# An antibody Fv against a Bacillaceae class I SAM-dependent methyltransferase

Target sequence: MGALQPGMDIHGSRSFGKDAKDCAEKAVQLDRQNRVNLIHGTIEDLPQLDFKFDAASCILVLHFVYELEAKLNLLRTVKANLKPGAPFVVVSAYGDRDGMELQDRLSIWKSFWLDAGHPQTNVDEMVNSRMMSLSFLPEAEIEQLLTEAVFRKVTRFFSTVLMAGWICHAE

Starting Fv: VH: DVHLQESGPGLVKPSQSLSLTCYVTGYSIRSDFYWTWIRQFPGNKLEWMGYIRYFDKTSYNPSLKNRISITRDTSKNQFFLKLNSVTAEDTASYYCAAARNGPFLYYMYWGQGTTLTVSS VL: QIVLTQSPAIMSASPGEKVTLTCSASSTVGDWPMYWYQQKPGSSPKLWIYSTSNLASGVPARFSGSGSGTSYSLTISSLEAEDGASYFCHQSYKKPFTFGGGTKLEIK

Modelled complex:
Amino acid sequence: MGALQPGMDIHGSRSFGKDAKDCAEKAVQLDRQNRVNLIHGTIEDLPQLDFKFDAASCILVLHFVYELEAKLNLLRTVKANLKPGAPFVVVSAYGDRDGMELQDRLSIWKSFWLDAGHPQTNVDEMVNSRMMSLSFLPEAEIEQLLTEAVFRKVTRFFSTVLMAGWICHAE
Amino acid sequence: DVHLQESGPGLVKPSQSLSLTCYVTGYSIRSDFYWTWIRQFPGNKLEWMGYIRYFDKTSYNPSLKNRISITRDTSKNQFFLKLNSVTAEDTASYYCAAARNGPFLYYMYWGQGTTLTVSS
Amino acid sequence: QIVLTQSPAIMSASPGEKVTLTCSASSTVGDWPMYWYQQKPGSSPKLWIYSTSNLASGVPARFSGSGSGTSYSLTISSLEAEDGASYFCHQSYKKPFTFGGGTKLEIK
Repeated sequence: MGALQPGMDIHGSRSFGKDAKDCAEKAVQLDRQNRVNLIHGTIEDLPQLDFKFDAASCILVLHFVYELEAKLNLLRTVKANLKPGAPFVVVSAYGDRDGMELQDRLSIWKSFWLDAGHPQTNVDEMVNSRMMSLSFLPEAEIEQLLTEAVFRKVTRFFSTVLMAGWICHAE
Repeated sequence: DVHLQESGPGLVKPSQSLSLTCYVTGYSIRSDFYWTWIRQFPGNKLEWMGYIRYFDKTSYNPSLKNRISITRDTSKNQFFLKLNSVTAEDTASYYCAAARNGPFLYYMYWGQGTTLTVSS
Repeated sequence: QIVLTQSPAIMSASPGEKVTLTCSASSTVGDWPMYWYQQKPGSSPKLWIYSTSNLASGVPARFSGSGSGTSYSLTISSLEAEDGASYFCHQSYKKPFTFGGGTKLEIK
């Protein structure tokens, strides 16, 4: 988790997003493999291209897409731009509010920030405005969305207090 | 903005089924909101009845036992309440409401409510 | 199930007074949030306070909320005539989700 950046990364091409102008310039300078990184942008910023990409990632993005159809459309757009068999990595907040596990994990997460010395008011604001506004889906529902978007071999490969990572492959 | 509007018969005879429709505009019912029914009895007591969400997953108040069913029609952007075998104790104002997906549910959007009377 | 008790059921106060409405839970909800709804006669409930202490959009600054564990409150620092309404607390910590019985605040 410590090295992960929010955003989408589609390997092998260039595109634009709300911060893409600056990111695209940096990507050209540092990565000559036509890689695209969409931080907080939308998938419709991805241009129509004559070729498909070798890999993609969607890191800390999905939980900000509140409509489930919009989540599915994002995943379908990623899939449509990948070569068959290409790997796709998703990192997202997850949890089932119907069970007490999510509530317990939020309590642990809050305690880590307080123990690290953050003021109570800052932690309360983060929980009440940022965490409470995230779209938390159970693991099974995230995997179902990936399968519905025609990804296969969906495997969760790590989890943290509030986040998990999946690897899957375009069919 | 999400807008919710209830519609139903107003009067139902005992032992029959109550059927209500919630019309949703301004947002897709396919979203990860919790599409909820809440009723308010004479005397103002509020009762959470249940919800439906994505993948047609439902959760119901155990007090309603197997009498309740909540369904949706995504092509019409509507969701429905069915309550079987009604009695006078089911006389209430019925609200549809929407809660944003998150660790705890709270109802940001409410319909204006529809009163249902169970009477011979 | 978690029973939320709001007492008294009816409270009267004059404009300018400080008013505190209470909500007691039958078991602890830990440090989890409480929600408050305002309802005027003939209208549906409106979200008033979310996550224990945050004011919903359009709620005047004279309102505040606090609490944890089993004891929660909604405070009006200086009552105004328009504040006459019923106020309900609500928990979504444990199913079935429940509302308090409400306190009807009457303006003298």

The site combines target loops around Y66, R97 and F136 with neighboring helices, offering acidic side chains (E67, D98, E141) and hydrophobic surface (L68, L106, M132). Binder residues are marked VH or VL, and unmarked residues belong to the target. Numbering runs sequentially along each chain, without an antibody numbering scheme. All structures are computed, and every effect comes from comparing predicted interfaces, with nothing measured.

## Around target Y66, R97 and D98

The first design makes VH Y51R in CDR-H2, where the tyrosine hydrogen-bonds to D98. In the modelled complex, this variant is predicted to bind more favorably than the starting Fv, and it becomes the running best. Arginine forms a salt bridge with D98, while VH K57 loses its bridge to E141. The new charge pairing probably outweighs that loss in this setting.

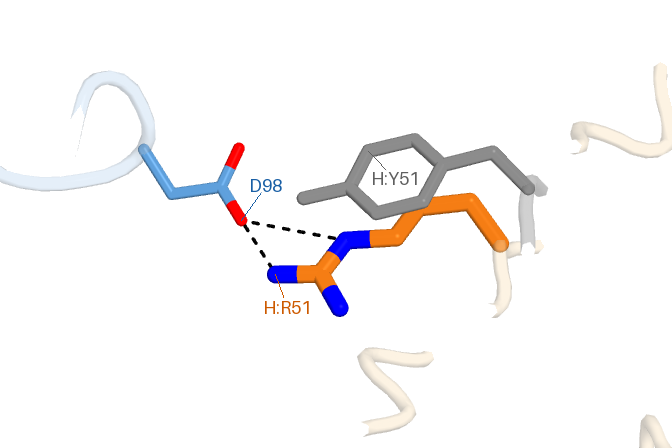
VH Y51R beside target D98, with the old side chain gray, the new one orange and target residues blue. The close-ups each come from a single predicted structure, whose polar contacts are dashed; the text counts only contacts that most of the models share.

VH R100G removes a CDR-H3 side chain that packs on Y66, at a position whose backbone hydrogen-bonds to R97. Predicted binding rises sharply, and the substitution is carried forward. Glycine keeps the bond to R97. In CDR-H1, VH R30 gains a backbone bond with L68, and VH D32 gains one to R97 and packs on S135, though VH N101 loses its bond to F136. Removing a bulky positive side chain near R97 may let the loops settle closer.

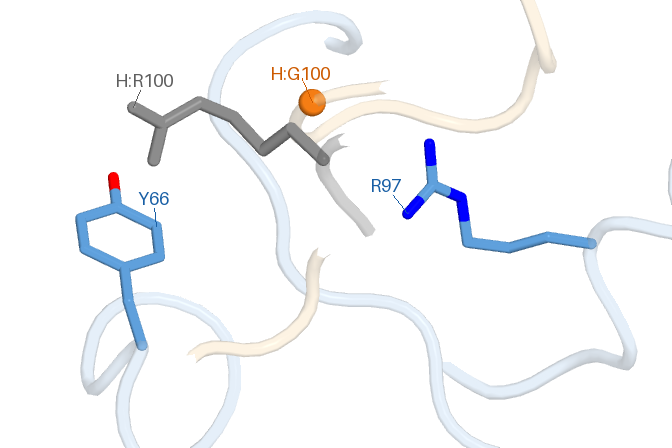
VH R100G with target Y66 and R97.

The next design combines VH D32N, VH R51Y, VL W32F and VL K94D. VH D32 bonds to Y66, R97 and S135, VH R51 pairs with D98, and VL K94 touches M100. VL W32 packs on L106, S107, K110 and V127 and hydrogen-bonds to D124. With these substitutions the modelled complex is about as strong as before, so the running best stands. VH N32 keeps the hydrogen bonds and adds one to the F136 backbone, VH Y51 bonds to D98, and VL D94 still touches M100. VL F32 has no stable contact. Gains and losses may cancel.

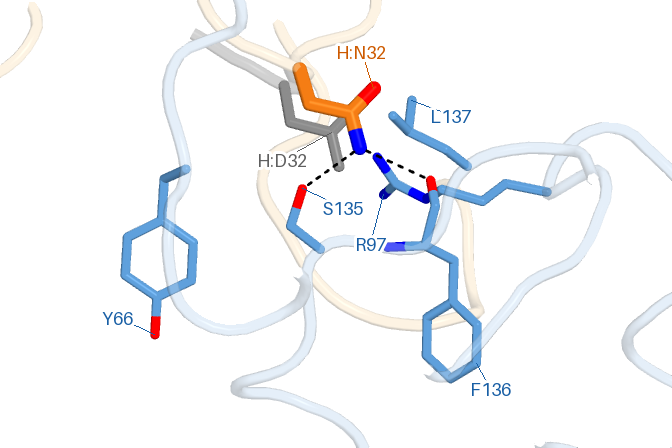
VH D32N with target Y66, R97, S135, F136 and L137.

VH L105W enlarges a CDR-H3 leucine that lies against R97 and D98. The prediction is a poorer binder than the running best, and leucine stays. Tryptophan touches only D98. Elsewhere, VH D32 loses its packing on S135, VH Y54 its bond to Y66, and VL W32 its contact with S107. The large ring may nudge the whole Fv out of position.

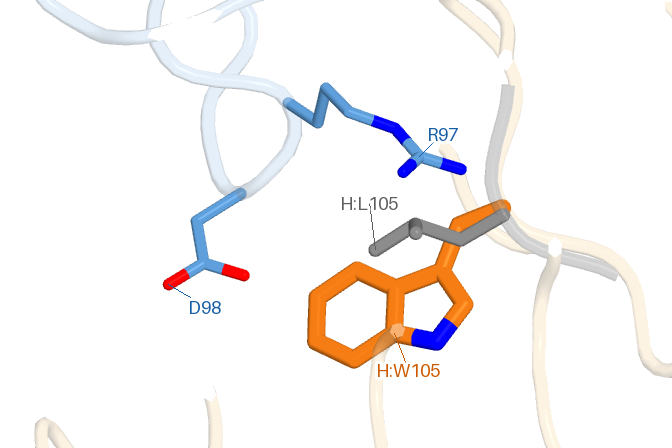
VH L105W with target R97 and D98.

## The central loops and the VL flank

VH Y34W, VH R51N, VH N101Q and VH G102P are made together. VH Y34 packs on R97 and D98, VH R51 pairs with D98, VH N101 rests on Y66 and S133, and the VH G102 backbone bonds to R97, M132 and L134. Computed binding strength is far lower than for the running best, and all four are dropped. The Fv cannot be placed reliably. Proline lacks a backbone NH and could disrupt the bonds at VH 102, but no single substitution can be blamed.

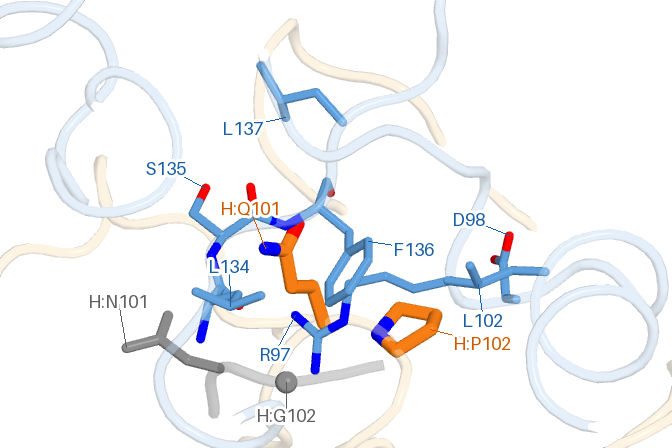
VH N101Q and VH G102P, laid onto the earlier pose, near target R97, L134, S135 and F136.

VL K95A shortens a CDR-L3 lysine that packs on D98 and forms a salt bridge with it. The variant is predicted to bind much less favorably than the running best, so lysine is kept. No dependable binding geometry emerges. Alanine offers neither charge nor reach, and the result suggests that VH R51 cannot make up for this bridge.

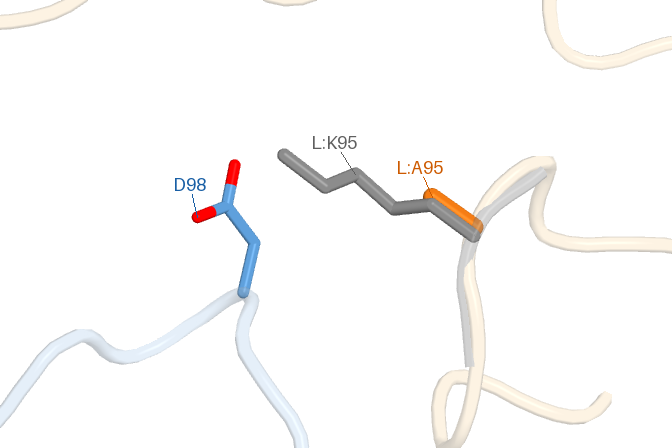
VL K95A, laid onto the earlier pose, beside target D98.

Another design joins VH R51Y and VL W32F with VL N54I and VL Y93L. VH R51 pairs with D98, and VL W32 contacts L106, S107, K110, D124 and V127. VL N54, in CDR-L2, touches N128, while VL Y93, in CDR-L3, packs on M100 and Q103 and hydrogen-bonds to D104. Binding improves, according to the model, and all four substitutions enter the running best.

VH Y51 hydrogen-bonds to D98, VL F32 has no stable contact, VL I54 packs on D124, and VL L93 stays on M100 and Q103. VH S28 gains a bond to E67 and VH P103 one to Q103, although VH Y34, VH P103 and VH L105 each lose some packing. The first two substitutions also appeared in the design that came out level, which hints that the aliphatic VL residues help, but neither is tested alone.

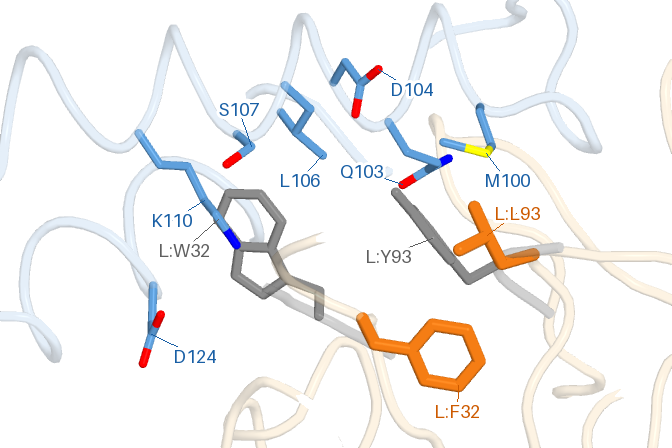
VL Y93L and VL W32F with target M100, Q103, D104, L106, K110 and D124.

## The tip of CDR-H3

VH G102D puts an acid at the glycine whose backbone bonds to R97, M132 and L134. The complex is predicted to weaken greatly, and glycine is retained. With no reliable placement there are no new contacts to inspect, but a side chain probably crowds this close backbone approach.

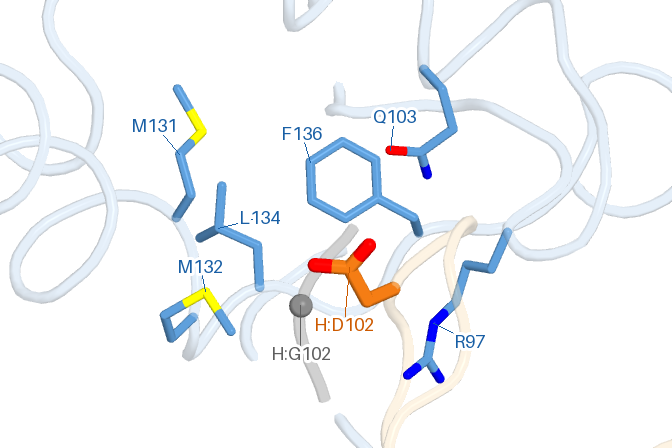
VH G102D, laid onto the earlier pose, among target R97, M132, L134 and F136.

VH G102N tries a neutral side chain of similar size at the same backbone-bonded position. It is expected to be a much poorer binder than the running best and is not kept. Asparagine holds the bond to R97 and packs on M132, but the backbone bonds with M132 and L134 disappear. VH N101 also leaves S133, and VH F104 loses its bond to R97. Charge alone therefore seems unlikely to explain the aspartate result.

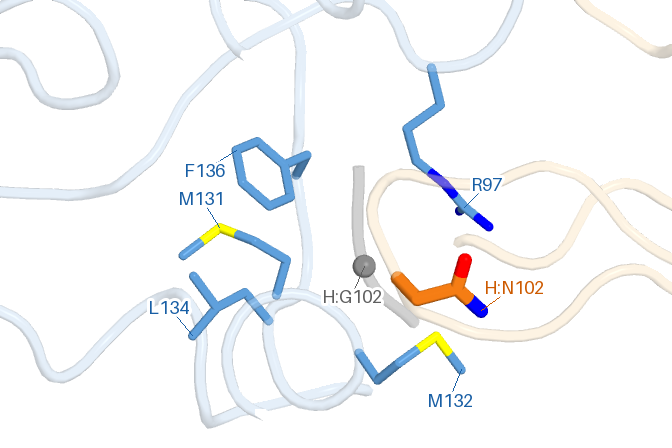
VH G102N with target R97, M131, M132, L134 and F136.

VH G102W places a large aromatic ring where glycine meets R97, M132 and L134. Modelled binding strength is far below that of the running best, which stands. The Fv finds no convincing orientation. Acidic, neutral and aromatic replacements all suggest that this position lacks room for a side chain or needs glycine's backbone freedom.

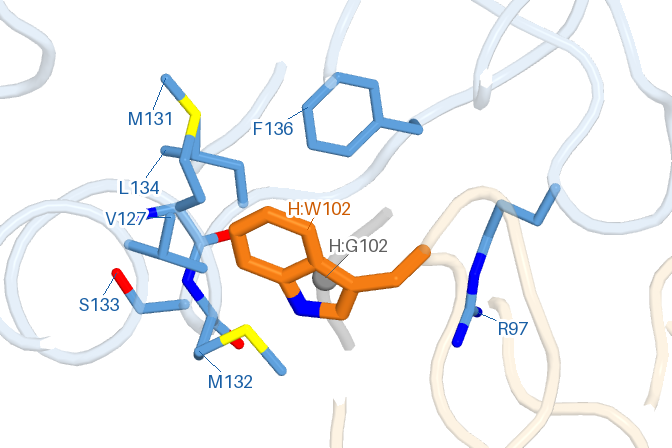
VH G102W, laid onto the earlier pose, among target R97, M131, M132 and L134.

VH F104I replaces a phenylalanine that packs on L106, V127 and M132 and bonds to R97 through its backbone. The variant is predicted to bind less favorably than the running best and is set aside. Isoleucine touches only L106. VH N101 picks up a bond to R97 and VH P103 reaches M132, but the shorter, branched side chain apparently cannot span the hydrophobic patch as the ring does.

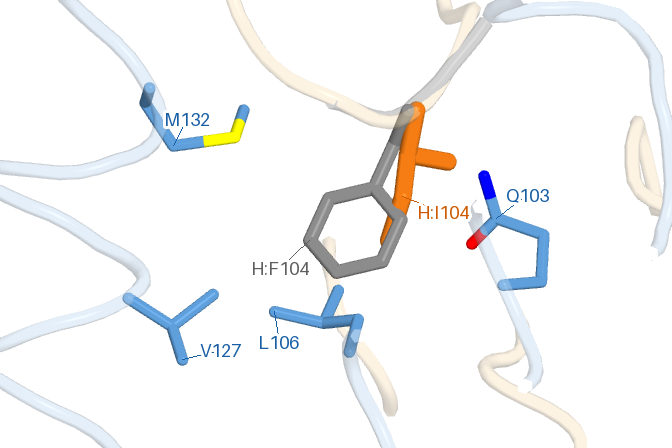
VH F104I with target Q103, L106, V127 and M132.

VH P103L changes a proline that packs on L106, M131 and F136 and makes a backbone bond to Q103. Predicted binding drops steeply, so proline stays. The placement of the Fv becomes uncertain. Leucine is also hydrophobic, so proline's compact shape and restraint of the loop are probably what matter.

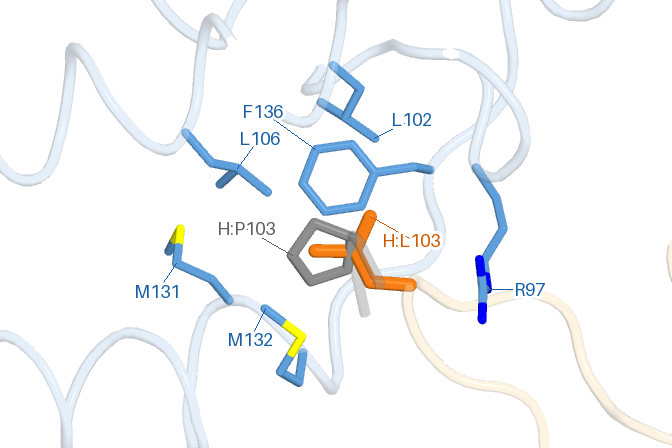
VH P103L with target L106, M131, M132 and F136.

## The flanks of CDR-H3 and neighboring loops

VH L105F puts a ring in place of the leucine, which now touches only D98. With this substitution the computed complex weakens, and the running best is unchanged. Phenylalanine still packs on D98, so the contacts do not explain the loss. Together with the tryptophan result, it suggests that aromatic bulk fits poorly here.

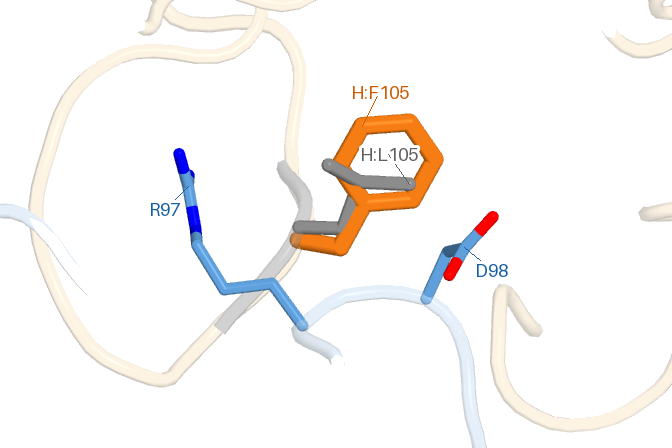
VH L105F with target R97 and D98.

VH S28G, VH A99L, VH P103T and VL L93G come as a group. VH S28 bonds to E67, VH A99 grazes R97, VH P103 contacts Q103, L106, M131 and F136, and VL L93 packs on M100 and Q103. The model points to a far poorer binder than the running best, and none is adopted. No trustworthy arrangement is found. Losing the proline may be enough, as it was with leucine, but the effects cannot be separated.

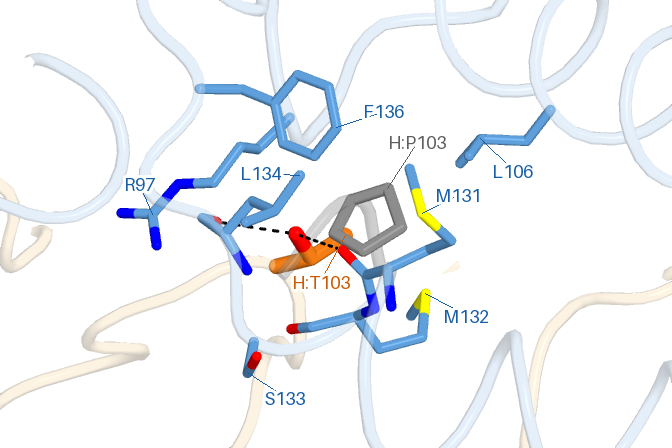
VH P103T with target R97, L106, M131, M132 and F136.

VH G100R restores the original arginine where the glycine backbone bonds to R97. Predicted binding strength is much lower than for the running best, so glycine remains. The Fv has no well-defined position, although earlier designs with this arginine did. The reversal supports the inference that the side chain hinders a close fit.

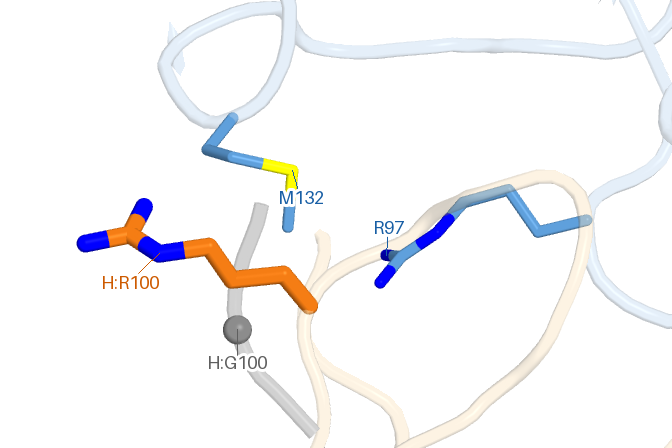
VH G100R, laid onto the earlier pose, with target R97 and M132.

## The whole interface

The best design overall carries VH R100G, VL W32F, VL N54I and VL Y93L, with VH 51 back at tyrosine. Its interface is confidently modelled, and it is predicted to bind far better than the starting Fv.

Final Fv: VH: DVHLQESGPGLVKPSQSLSLTCYVTGYSIRSDFYWTWIRQFPGNKLEWMGYIRYFDKTSYNPSLKNRISITRDTSKNQFFLKLNSVTAEDTASYYCAAAGNGPFLYYMYWGQGTTLTVSS VL: QIVLTQSPAIMSASPGEKVTLTCSASSTVGDFPMYWYQQKPGSSPKLWIYSTSILASGVPARFSGSGSGTSYSLTISSLEAEDGASYFCHQSLKKPFTFGGGTKLEIK

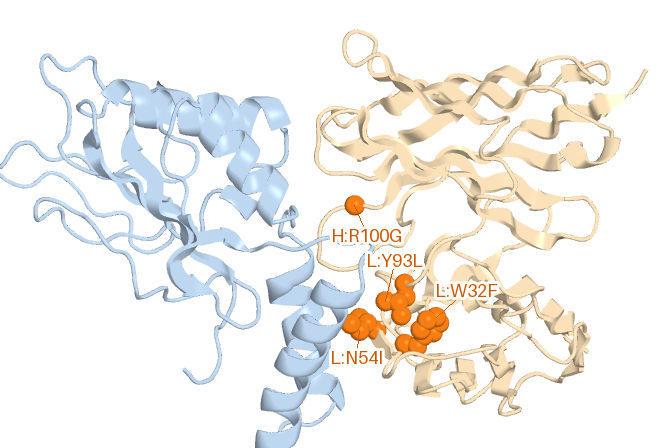
The whole final complex, with the target pale blue, the binder pale orange and side chains that differ from the start as orange spheres.

The predictions favor a CDR-H3 whose backbone lies close against target R97, M132 and L134, with glycine at VH 100 and VH 102. They favor proline at VH 103 against L106, M131 and F136, and phenylalanine at VH 104 across L106, V127 and M132. Target D98 appears to need the salt bridge from VL K95, while VH 51 can serve it with arginine or tyrosine, depending on context.

Around this center, VH D32 bonds to Y66, R97 and S135, VH Y54 and VH F55 cover L68 and its neighbors, and VH R53 and VH K57 pair with E141, though none is varied alone. Aliphatic residues at VL 54 and VL 93 are supported only as part of a group, and tryptophan at VL 32 seems dispensable.

The predictions argue against arginine at VH 100, side chains at VH 102, replacing VH P103, shrinking VH F104, aromatic rings at VH 105 and removing the lysine at VL 95.